Side-chain preferences of a minibinder against a DUF4351 domain-containing protein

A valine stood near the middle of the binding site, where a repetitive, glycine-rich helix gave way to a surface of leucines and charged residues. The site belonged to the target, a DUF4351 domain-containing protein from Gammaproteobacteria.

The target sequence, possibly a single domain of that protein, was: MQEGIQQGIQEGIQQGIQEGIQQGIQEGIQQGIQEGIQQGETQVLRRLLARRFGPLPEWVEARLQAADTAALEEWAERVLEAATLDGVFQEKP

The starting minibinder, 85 residues long, was: MSSDDDDDDDGLSEEAQLIGYRRFFRIIVTRARRMMRRRGESDDDDDEDLRVVTDILEELRDMFGPDPELARIFEQISRKIFGSS

Predicted structure:
């Protein structure tokens, strides 16, 4: 009877520690995945912009470094049809 | 002693980058297919759209061609853009 209670308390503490570690690992993995996805999209978009429009000015590099995946994907839709570099990054009014 | 603890993060980062490449490719393929369909309906300046799409696909192939998995996916995507009747 008492041994079962002490085992239950020890298992509860170990579960709490393991849940805390697992939550921290999961959050770190999710952040790393998002950063990796963003890095992949940035690499491709940068190559396509440079291929179409030549060496990229500093303002483009700053935009690429600050962009999230939603912005990168929006610009991806424009890179094929835009006539100019500004046309890729300009939002429609 | 064991180096098993150290290097697993590189594999996860590469996996995430591949996801990013595929998401970006999907957008590019979807847009390129739309451009090629308009080219088939209009007989005007279709050569410019084809040139832009071909140039972009060649750049992507050059970027990822050494990776055989990406090269396979890229060939299938290119076939969907140009080879489908």
């Amino acid at each position: 009877m008492q041994e079962g209670i002490q085992q239950g308390i020890q298992e509860g503490i170990q579960q709490g520690i393991q849940e805390g570690i697992q939550q921290g690992i999961q959050e770190g993995i999710q952040q790393g995945i998002q950063e990796g996805i963003q890095q992949g999209e940035t690499q491709v978009l940068r190559r396509l912009l440079a291929r179409r429009f030549g060496p990229l000015p500093e303002w483009v590099e700053a935009r690429l470094q600050a962009a999230d995946t939603a912005a990168l994907e929006e610009w991806a839709e424009r890179v094929l049809e835009a006539a100019t570099l500004d046309g890729v990054f300009q939002e429609k009014p | 002693m064991s180096s098993d603890d150290d290097d697993d993060d590189d594999g996860l980062s590469e996996e995430a980058q591949l996801i990013g490449y595929r998401r970006f490719f999907r957008i590019i393929v979807t847009r390129a297919r739309r451009m090629m369909r308009r080219r088939g309906e209009s007989d005007d300046d279709d050569d410019e759209d084809l040139r832009v799409v071909t140039d972009i696909l060649e750049e992507l192939r050059d970027m990822f061609g050494p990776d055989p998995e990406l090269a396979r996916i890229f060939e299938q995507i290119s076939r969907k853009i140009f080879g489908s009747s």

All structures and binding changes were computed predictions, not measurements. In the starting complex, the binder's first helix ran from target Ile33 past Val44 to Leu80 and Glu81, while its second faced target Arg47, Leu48, Arg51 and Arg52. Each round was compared with the parent sequence, the best design up to that point, and only improvements were carried forward.

The first round modified the binder through R31K, and its predicted affinity held steady. Binder Arg31, in the first helix, had hydrogen-bonded to the backbone of target Glu77 and rested against Leu80. Lysine gave up the hydrogen bond but stayed on Leu80 and formed a salt bridge with target Glu81, apparently an even exchange.

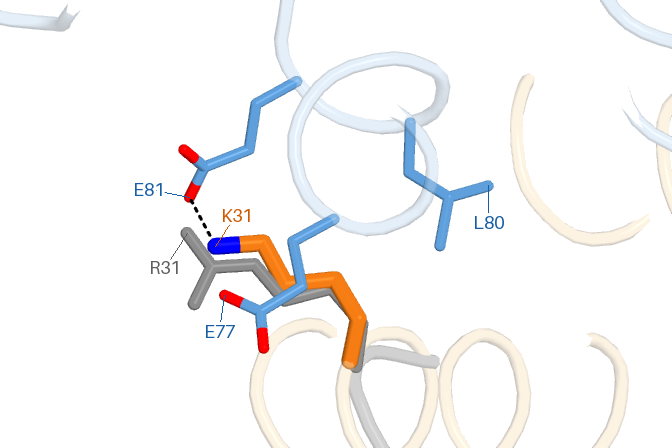
R31K is shown with the old side chain in gray, the new one in orange, and target Glu77, Leu80 and Glu81 in blue. Only one of the repeated predictions is pictured each time, with dashes for its possible hydrogen bonds; the discussion ignores those that don't recur across predictions.

The second round introduced F24L and M63I, and the computed outcome was an improvement in binding. In the first helix, binder Phe24 had sat among target Glu41, Val44, Leu45, Leu48 and Ala76; leucine kept these neighbors except Leu48 and added Glu73. In the second helix, Ile63 retained methionine's contacts with target Val44 and Arg47 but not Gln43. Binder Tyr21 gained packing against target Gln43 and binder Ile28 against Ala76, while binder Arg23 lost its salt bridge to Glu41. The more compact side chains may have let the helices settle better, although neither could be credited alone. Both entered the parent sequence.

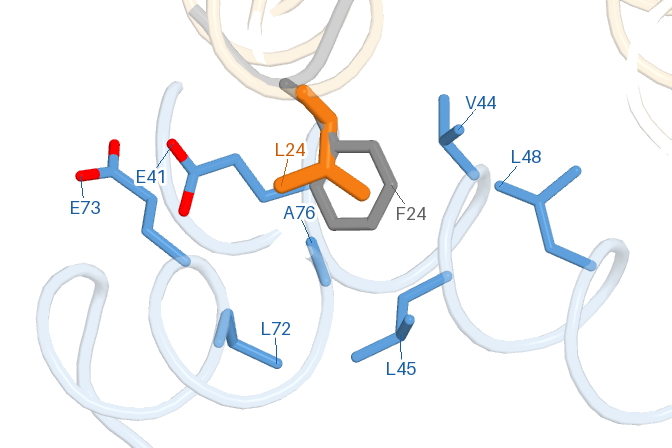
F24L is shown among target Glu41, Val44, Leu45, Leu48, Glu73 and Ala76.

With L24M and E59L, the modelled interaction was undermined. Methionine at binder position 24 reached the same target residues as leucine. Binder Glu59, in the second helix, had formed salt bridges with target Arg47 and Arg51, whereas Leu59 only lay against Leu48 and Arg51. Target Arg51 also exchanged binder Asp55 for Asp62 as a partner, and binder Val52 and Ile56 lost some packing. The disturbance centered on the second helix, but the cost could not be assigned to one substitution.

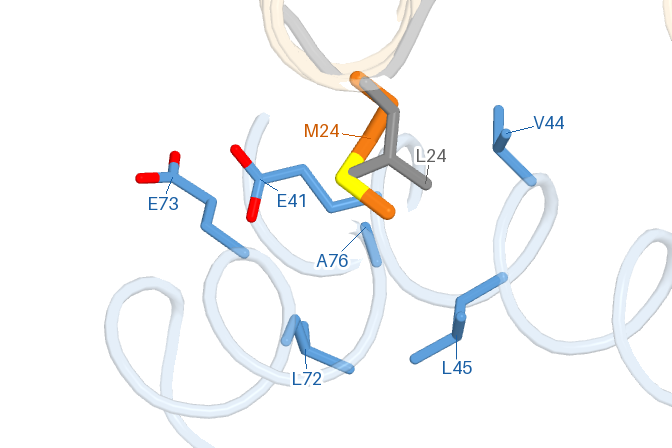
L24M is shown among target Glu41, Val44, Leu45, Glu73 and Ala76.

According to the model, I28L and R38L likely diminished binding. Leucine at binder position 28 preserved isoleucine's contacts with target Leu48 and Ala76 and added Leu80. Farther along the first helix, Arg38 had paired with target Glu81, and its replacement found no lasting partner. Either the lost charge pair or the altered branching at position 28 could have been responsible.

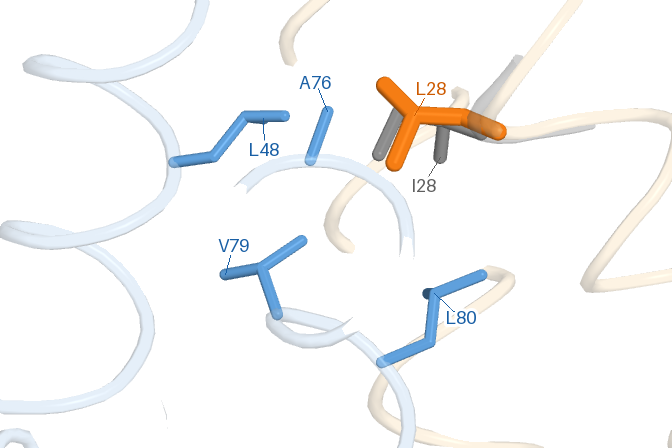
I28L is shown with target Leu48, Ala76, Val79 and Leu80.

For R23K with E59Q, predicted affinity was severely compromised. Binder Arg23 had lain against target Ile37 and paired with Glu73; lysine paired with both Glu41 and Glu73 but left Ile37. Binder Gln59, similar in size to glutamate but uncharged, only grazed target Arg47 and Arg51. The salt bridge from binder Glu58 to Arg51 disappeared too, as did some packing by binder Val52 and Ile56, which suggested a wider loosening of the second helix.

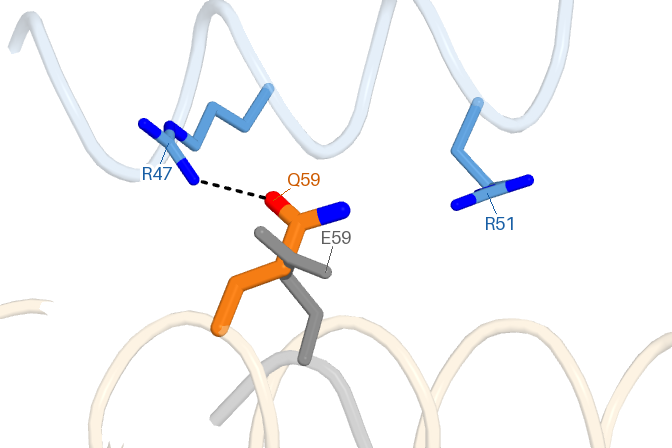
E59Q is shown beside target Arg47 and Arg51, with the old binder superimposed on the new pose.

As far as predicted binding went, R31K was neutral in the updated parent sequence as well. Lysine again lacked arginine's hydrogen bond to the backbone of target Glu77, but it maintained the contact with Leu80 and the salt bridge to Glu81. Binder Arg38 lost its own bridge to Glu81 without evident cost, so that pairing appeared dispensable here.

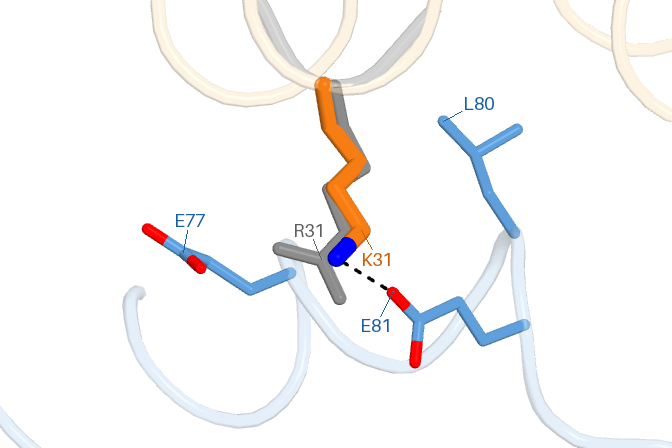
R31K is shown with target Glu77, Leu80 and Glu81.

The seventh round altered the second helix through D55E, and computed affinity stayed level. Binder Asp55 had both touched target Arg51 and formed a salt bridge with it, while the longer glutamate kept only the packing. Other acidic residues of the binder lay near that arginine, which may explain the tolerance.

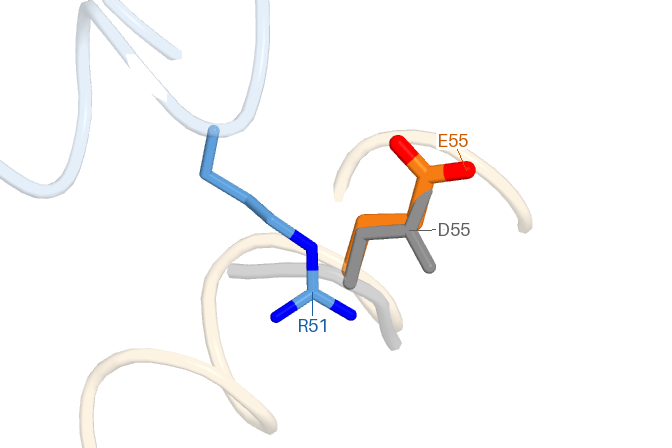
D55E is shown beside target Arg51.

The next substitutions were I19E and I63M, and the prediction was essentially unchanged binding. Binder Glu19 leaned on target Ile37 as isoleucine had, presumably through its methylene groups. Restoring methionine at binder position 63 preserved the contacts with target Val44 and Arg47. This hinted that Leu24 had mattered more in the second round, though the accompanying I19E left the point open.

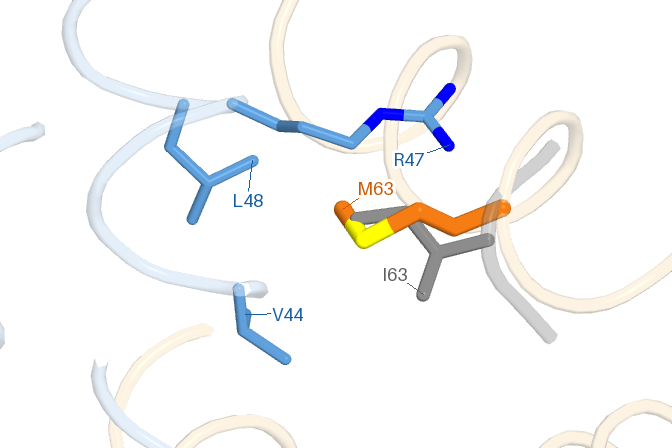
I63M is shown with target Val44, Arg47 and Leu48.

Owing to Y21K, the modelled interaction was reinforced. Binder Tyr21, in the first helix, had covered target Gly40, Gln43 and Val44 and hydrogen-bonded to Gln43. Lysine did the same, so the contacts did not explain the gain. Its flexible hydrocarbon stem and polar tip may simply have fitted this surface more easily than a rigid ring. Lys21 joined the parent sequence.

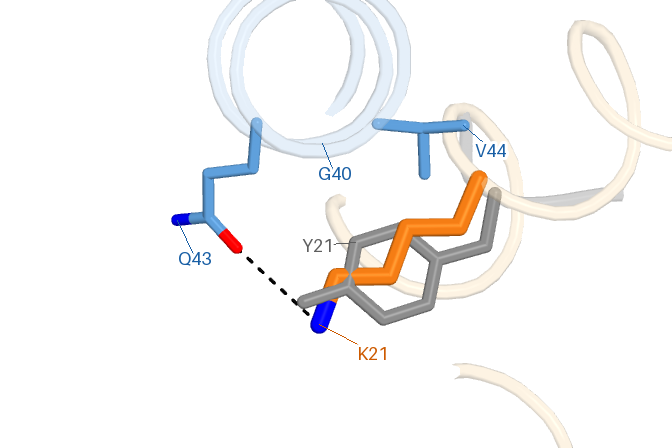
Y21K is shown with target Gly40, Gln43 and Val44.

The model indicated that A16I and Q17I likely had no net effect on binding. Binder Ile16 met target Ile33 and Gly36, just as alanine had. Binder Ile17 remained against Gly36 and Gln39 but lost glutamine's hydrogen bond to Gln39 and its contact with Gly40, while binder Arg23 regained a salt bridge to target Glu41. Extra hydrophobic bulk seemed to offer little along this glycine-rich stretch.

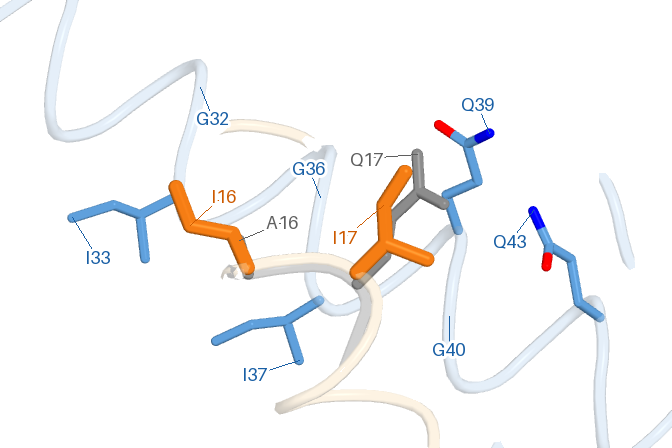
A16I and Q17I are shown along target Ile33, Gly36, Gln39 and Gly40.

Under S13P, expected affinity was unaltered. Binder Ser13 had only brushed target Gln39, and proline made similarly faint contact with Gly32. Binder Leu12 came to rest on target Glu35, Gly36 and Gln39, as binder Gln17 lost its packing on Gln39. Proline is often accepted near the start of a helix, which probably applied here.

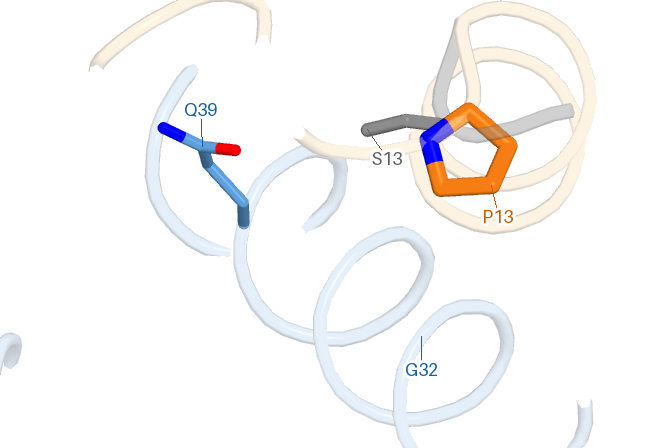
S13P is shown near target Gly32 and Gln39.

In terms of computed binding, S13R with E59V was neutral. Arginine at binder position 13 turned a marginal contact with target Gln39 into a hydrogen bond. Binder Val59 gave up glutamate's salt bridges but still lay against target Arg47, Leu48 and Arg51, although binder Leu60 lost contact with Leu48. A charge at position 59 was therefore not indispensable: either valine's packing sufficed or the new hydrogen bond offset a loss.

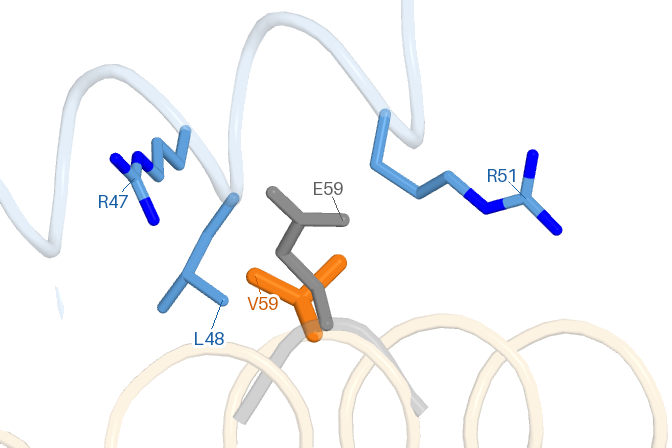
E59V is shown with target Arg47, Leu48 and Arg51.

The binder was next modified through L12V, and its predicted affinity remained about the same. Binder Leu12 had scarcely reached target Ile29, whereas valine settled against Ile33. A small hydrophobic contact at this edge of the interface apparently added little.

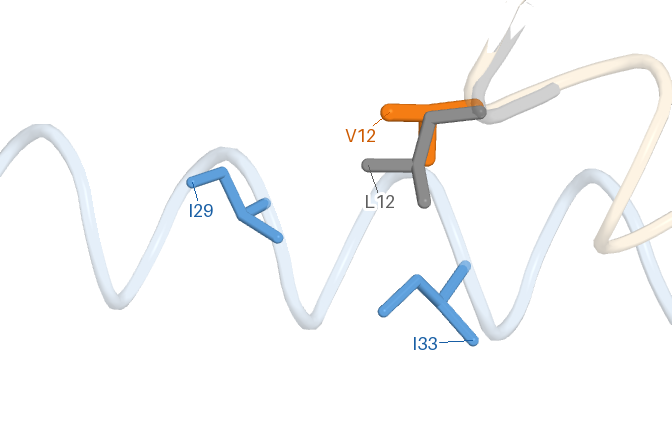
L12V is shown near target Ile29 and Ile33.

The fourteenth round brought I28Y and E59K, and the outcome was a steep decline in predicted binding. The binder could not be placed reliably, so its new contacts were unknown. Tyrosine may have been too large for the space that binder Ile28 occupied against target Leu48 and Ala76, and Lys59 would have brought a positive charge toward target Arg47 and Arg51. Both explanations remained conjectural.

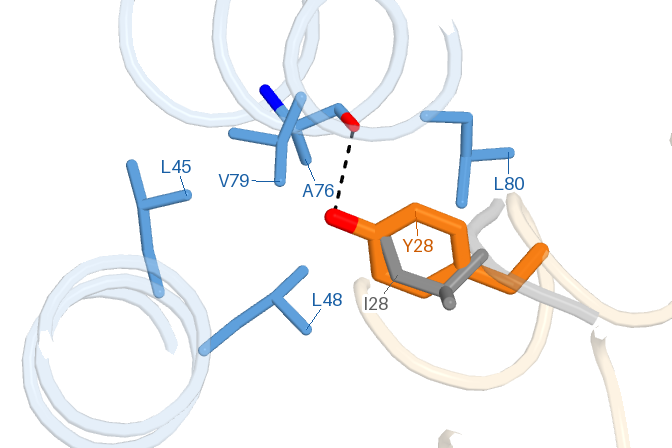
I28Y is shown with target Leu45, Leu48, Ala76, Val79 and Leu80.

As a result of F64Y, the computed interaction was weakened. Binder Phe64, in the second helix, had rested on target Val44, and tyrosine hardly made contact with it. Since the side chains differ only by a hydroxyl, the polar group was probably hard to accommodate and shifted the ring away from the valine.

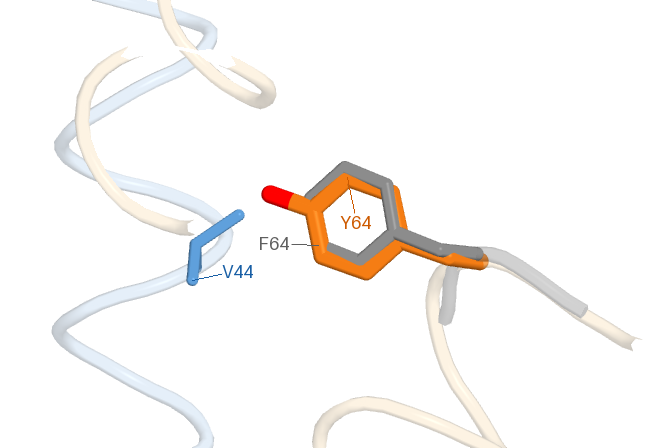
F64Y is shown beside target Val44.

By the model's account, K21L and L60Y likely reduced binding greatly. Binder Leu21 stayed on target Gly40 and Val44 but could not make lysine's hydrogen bond to Gln43. Binder Leu60 had contacted target Leu48, whereas tyrosine lay against Gln43 and Arg47. Binder Ile28, Val52 and Ile56 lost contacts with target Ala76, Leu80 and Arg52, respectively, and new contacts from binder Phe25, Asp49 and Val53 did not compensate. The pattern suggested a shifted interface, perhaps wedged by the larger ring.

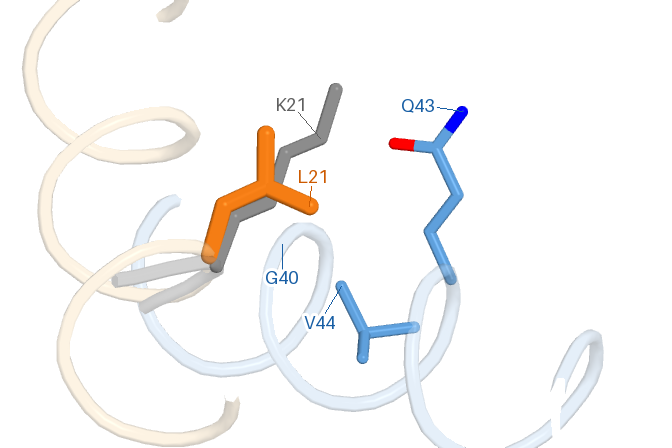
K21L is shown with target Gly40, Gln43 and Val44.

For R23H with E59S, expected affinity was heavily compromised. Histidine at binder position 23 replaced the salt bridge to target Glu73 with a hydrogen bond and packing, and it no longer reached Ile37. Binder Ser59 hydrogen-bonded to target Arg51 but lost Arg47 and Leu48. Shorter, largely uncharged side chains had thus replaced ion pairs on both helices at once, a plausible reason for the size of the loss.

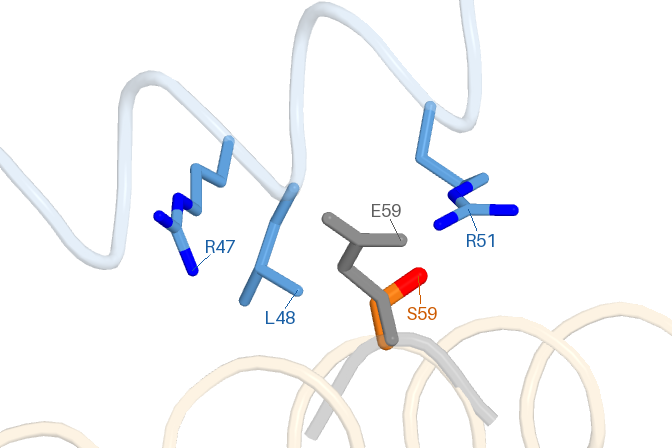
E59S is shown with target Arg47, Leu48 and Arg51.

With respect to modelled binding, Q17E and L60F were detrimental. Binder Glu17 kept glutamine's packing along target Gly36, Gln39 and Gly40 but not its hydrogen bond to Gln39, and binder Lys21 lost its bond to Gln43. Binder Phe60 extended from target Leu48 to Val44, while binder Phe64 lost contact with that valine. Weaker hydrogen bonding and crowding between the rings were both possible causes.

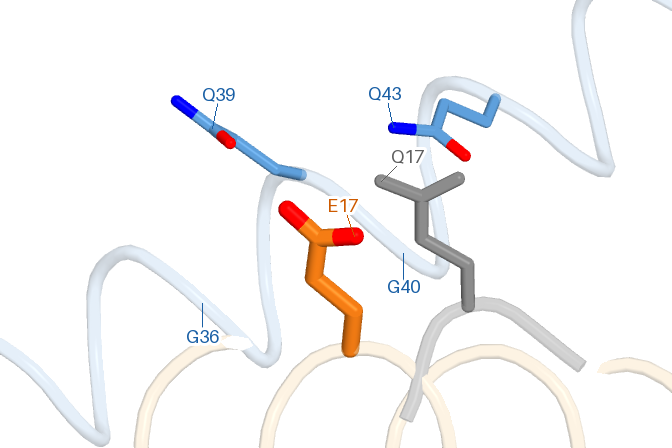
Q17E is shown along target Gly36, Gln39, Gly40 and Gln43.

The second helix was then modified through V52I and I56V, and predicted affinity rose. Binder position 52 still contacted target Arg52 and Leu80, and position 56 still contacted Leu48, Arg52 and Leu80. The unchanged partners left the gain unexplained, although moving one carbon's worth of bulk by a helical turn may have refined the fit. Both substitutions were retained.

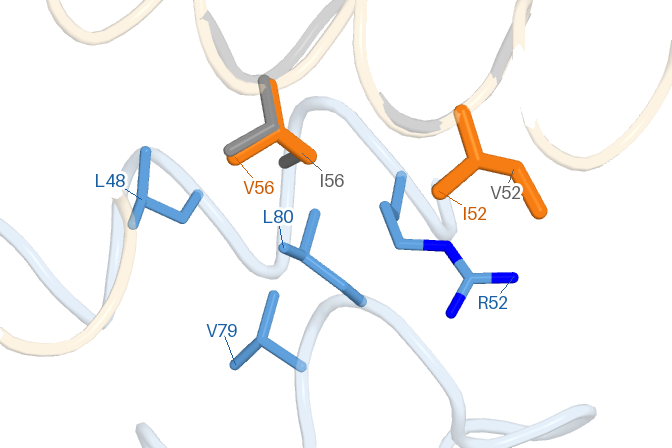
V52I and I56V are shown with target Leu48, Arg52, Val79 and Leu80.

The best design carried Y21K, F24L, V52I, I56V and M63I, had a confidently modelled interface, and was predicted to bind far better than the starting minibinder. Its sequence was: MSSDDDDDDDGLSEEAQLIGKRRLFRIIVTRARRMMRRRGESDDDDDEDLRIVTDVLEELRDIFGPDPELARIFEQISRKIFGSS

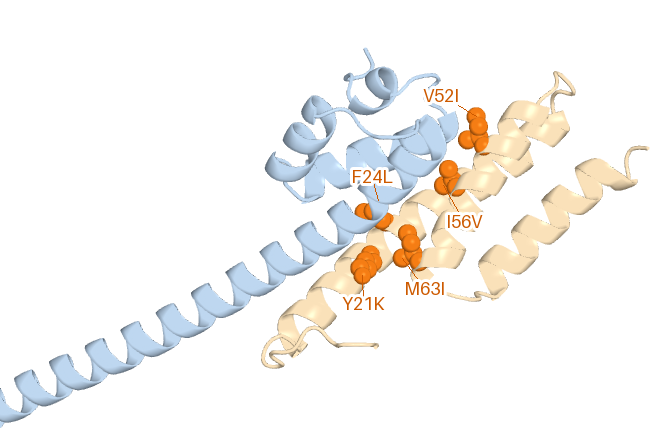
The final complex is shown with the target in pale blue, the binder in pale orange, and side chains that differ from the start as orange spheres.

Overall, the predictions favored a core of moderately sized aliphatic side chains, with binder Leu24, Ile28, Ile52, Val56, Leu60 and Ile63 covering target Val44, Leu45, Leu48, Ala76 and Leu80. Phenylalanine was preferred to tyrosine at binder position 64, and lysine to tyrosine at 21. Around this core, the favored design placed the hydrogen-bond donors Gln17 and Lys21 against target Gln39 and Gln43, basic residues at 23 and 31 against target glutamates, and acidic residues at 55, 58 and 59 toward target Arg47 and Arg51. Binder positions 12, 13, 16 and 19 tolerated the substitutions tried, as did 31 and 55 when their charge was preserved.

The predictions argued against aromatic residues at binder positions 28 and 60 and against replacing Arg23 or Glu59, although all of this evidence came from paired substitutions and one variant with Val59 held level. What they favored was modest reshaping of existing contacts, with the surrounding polar interactions left largely in place.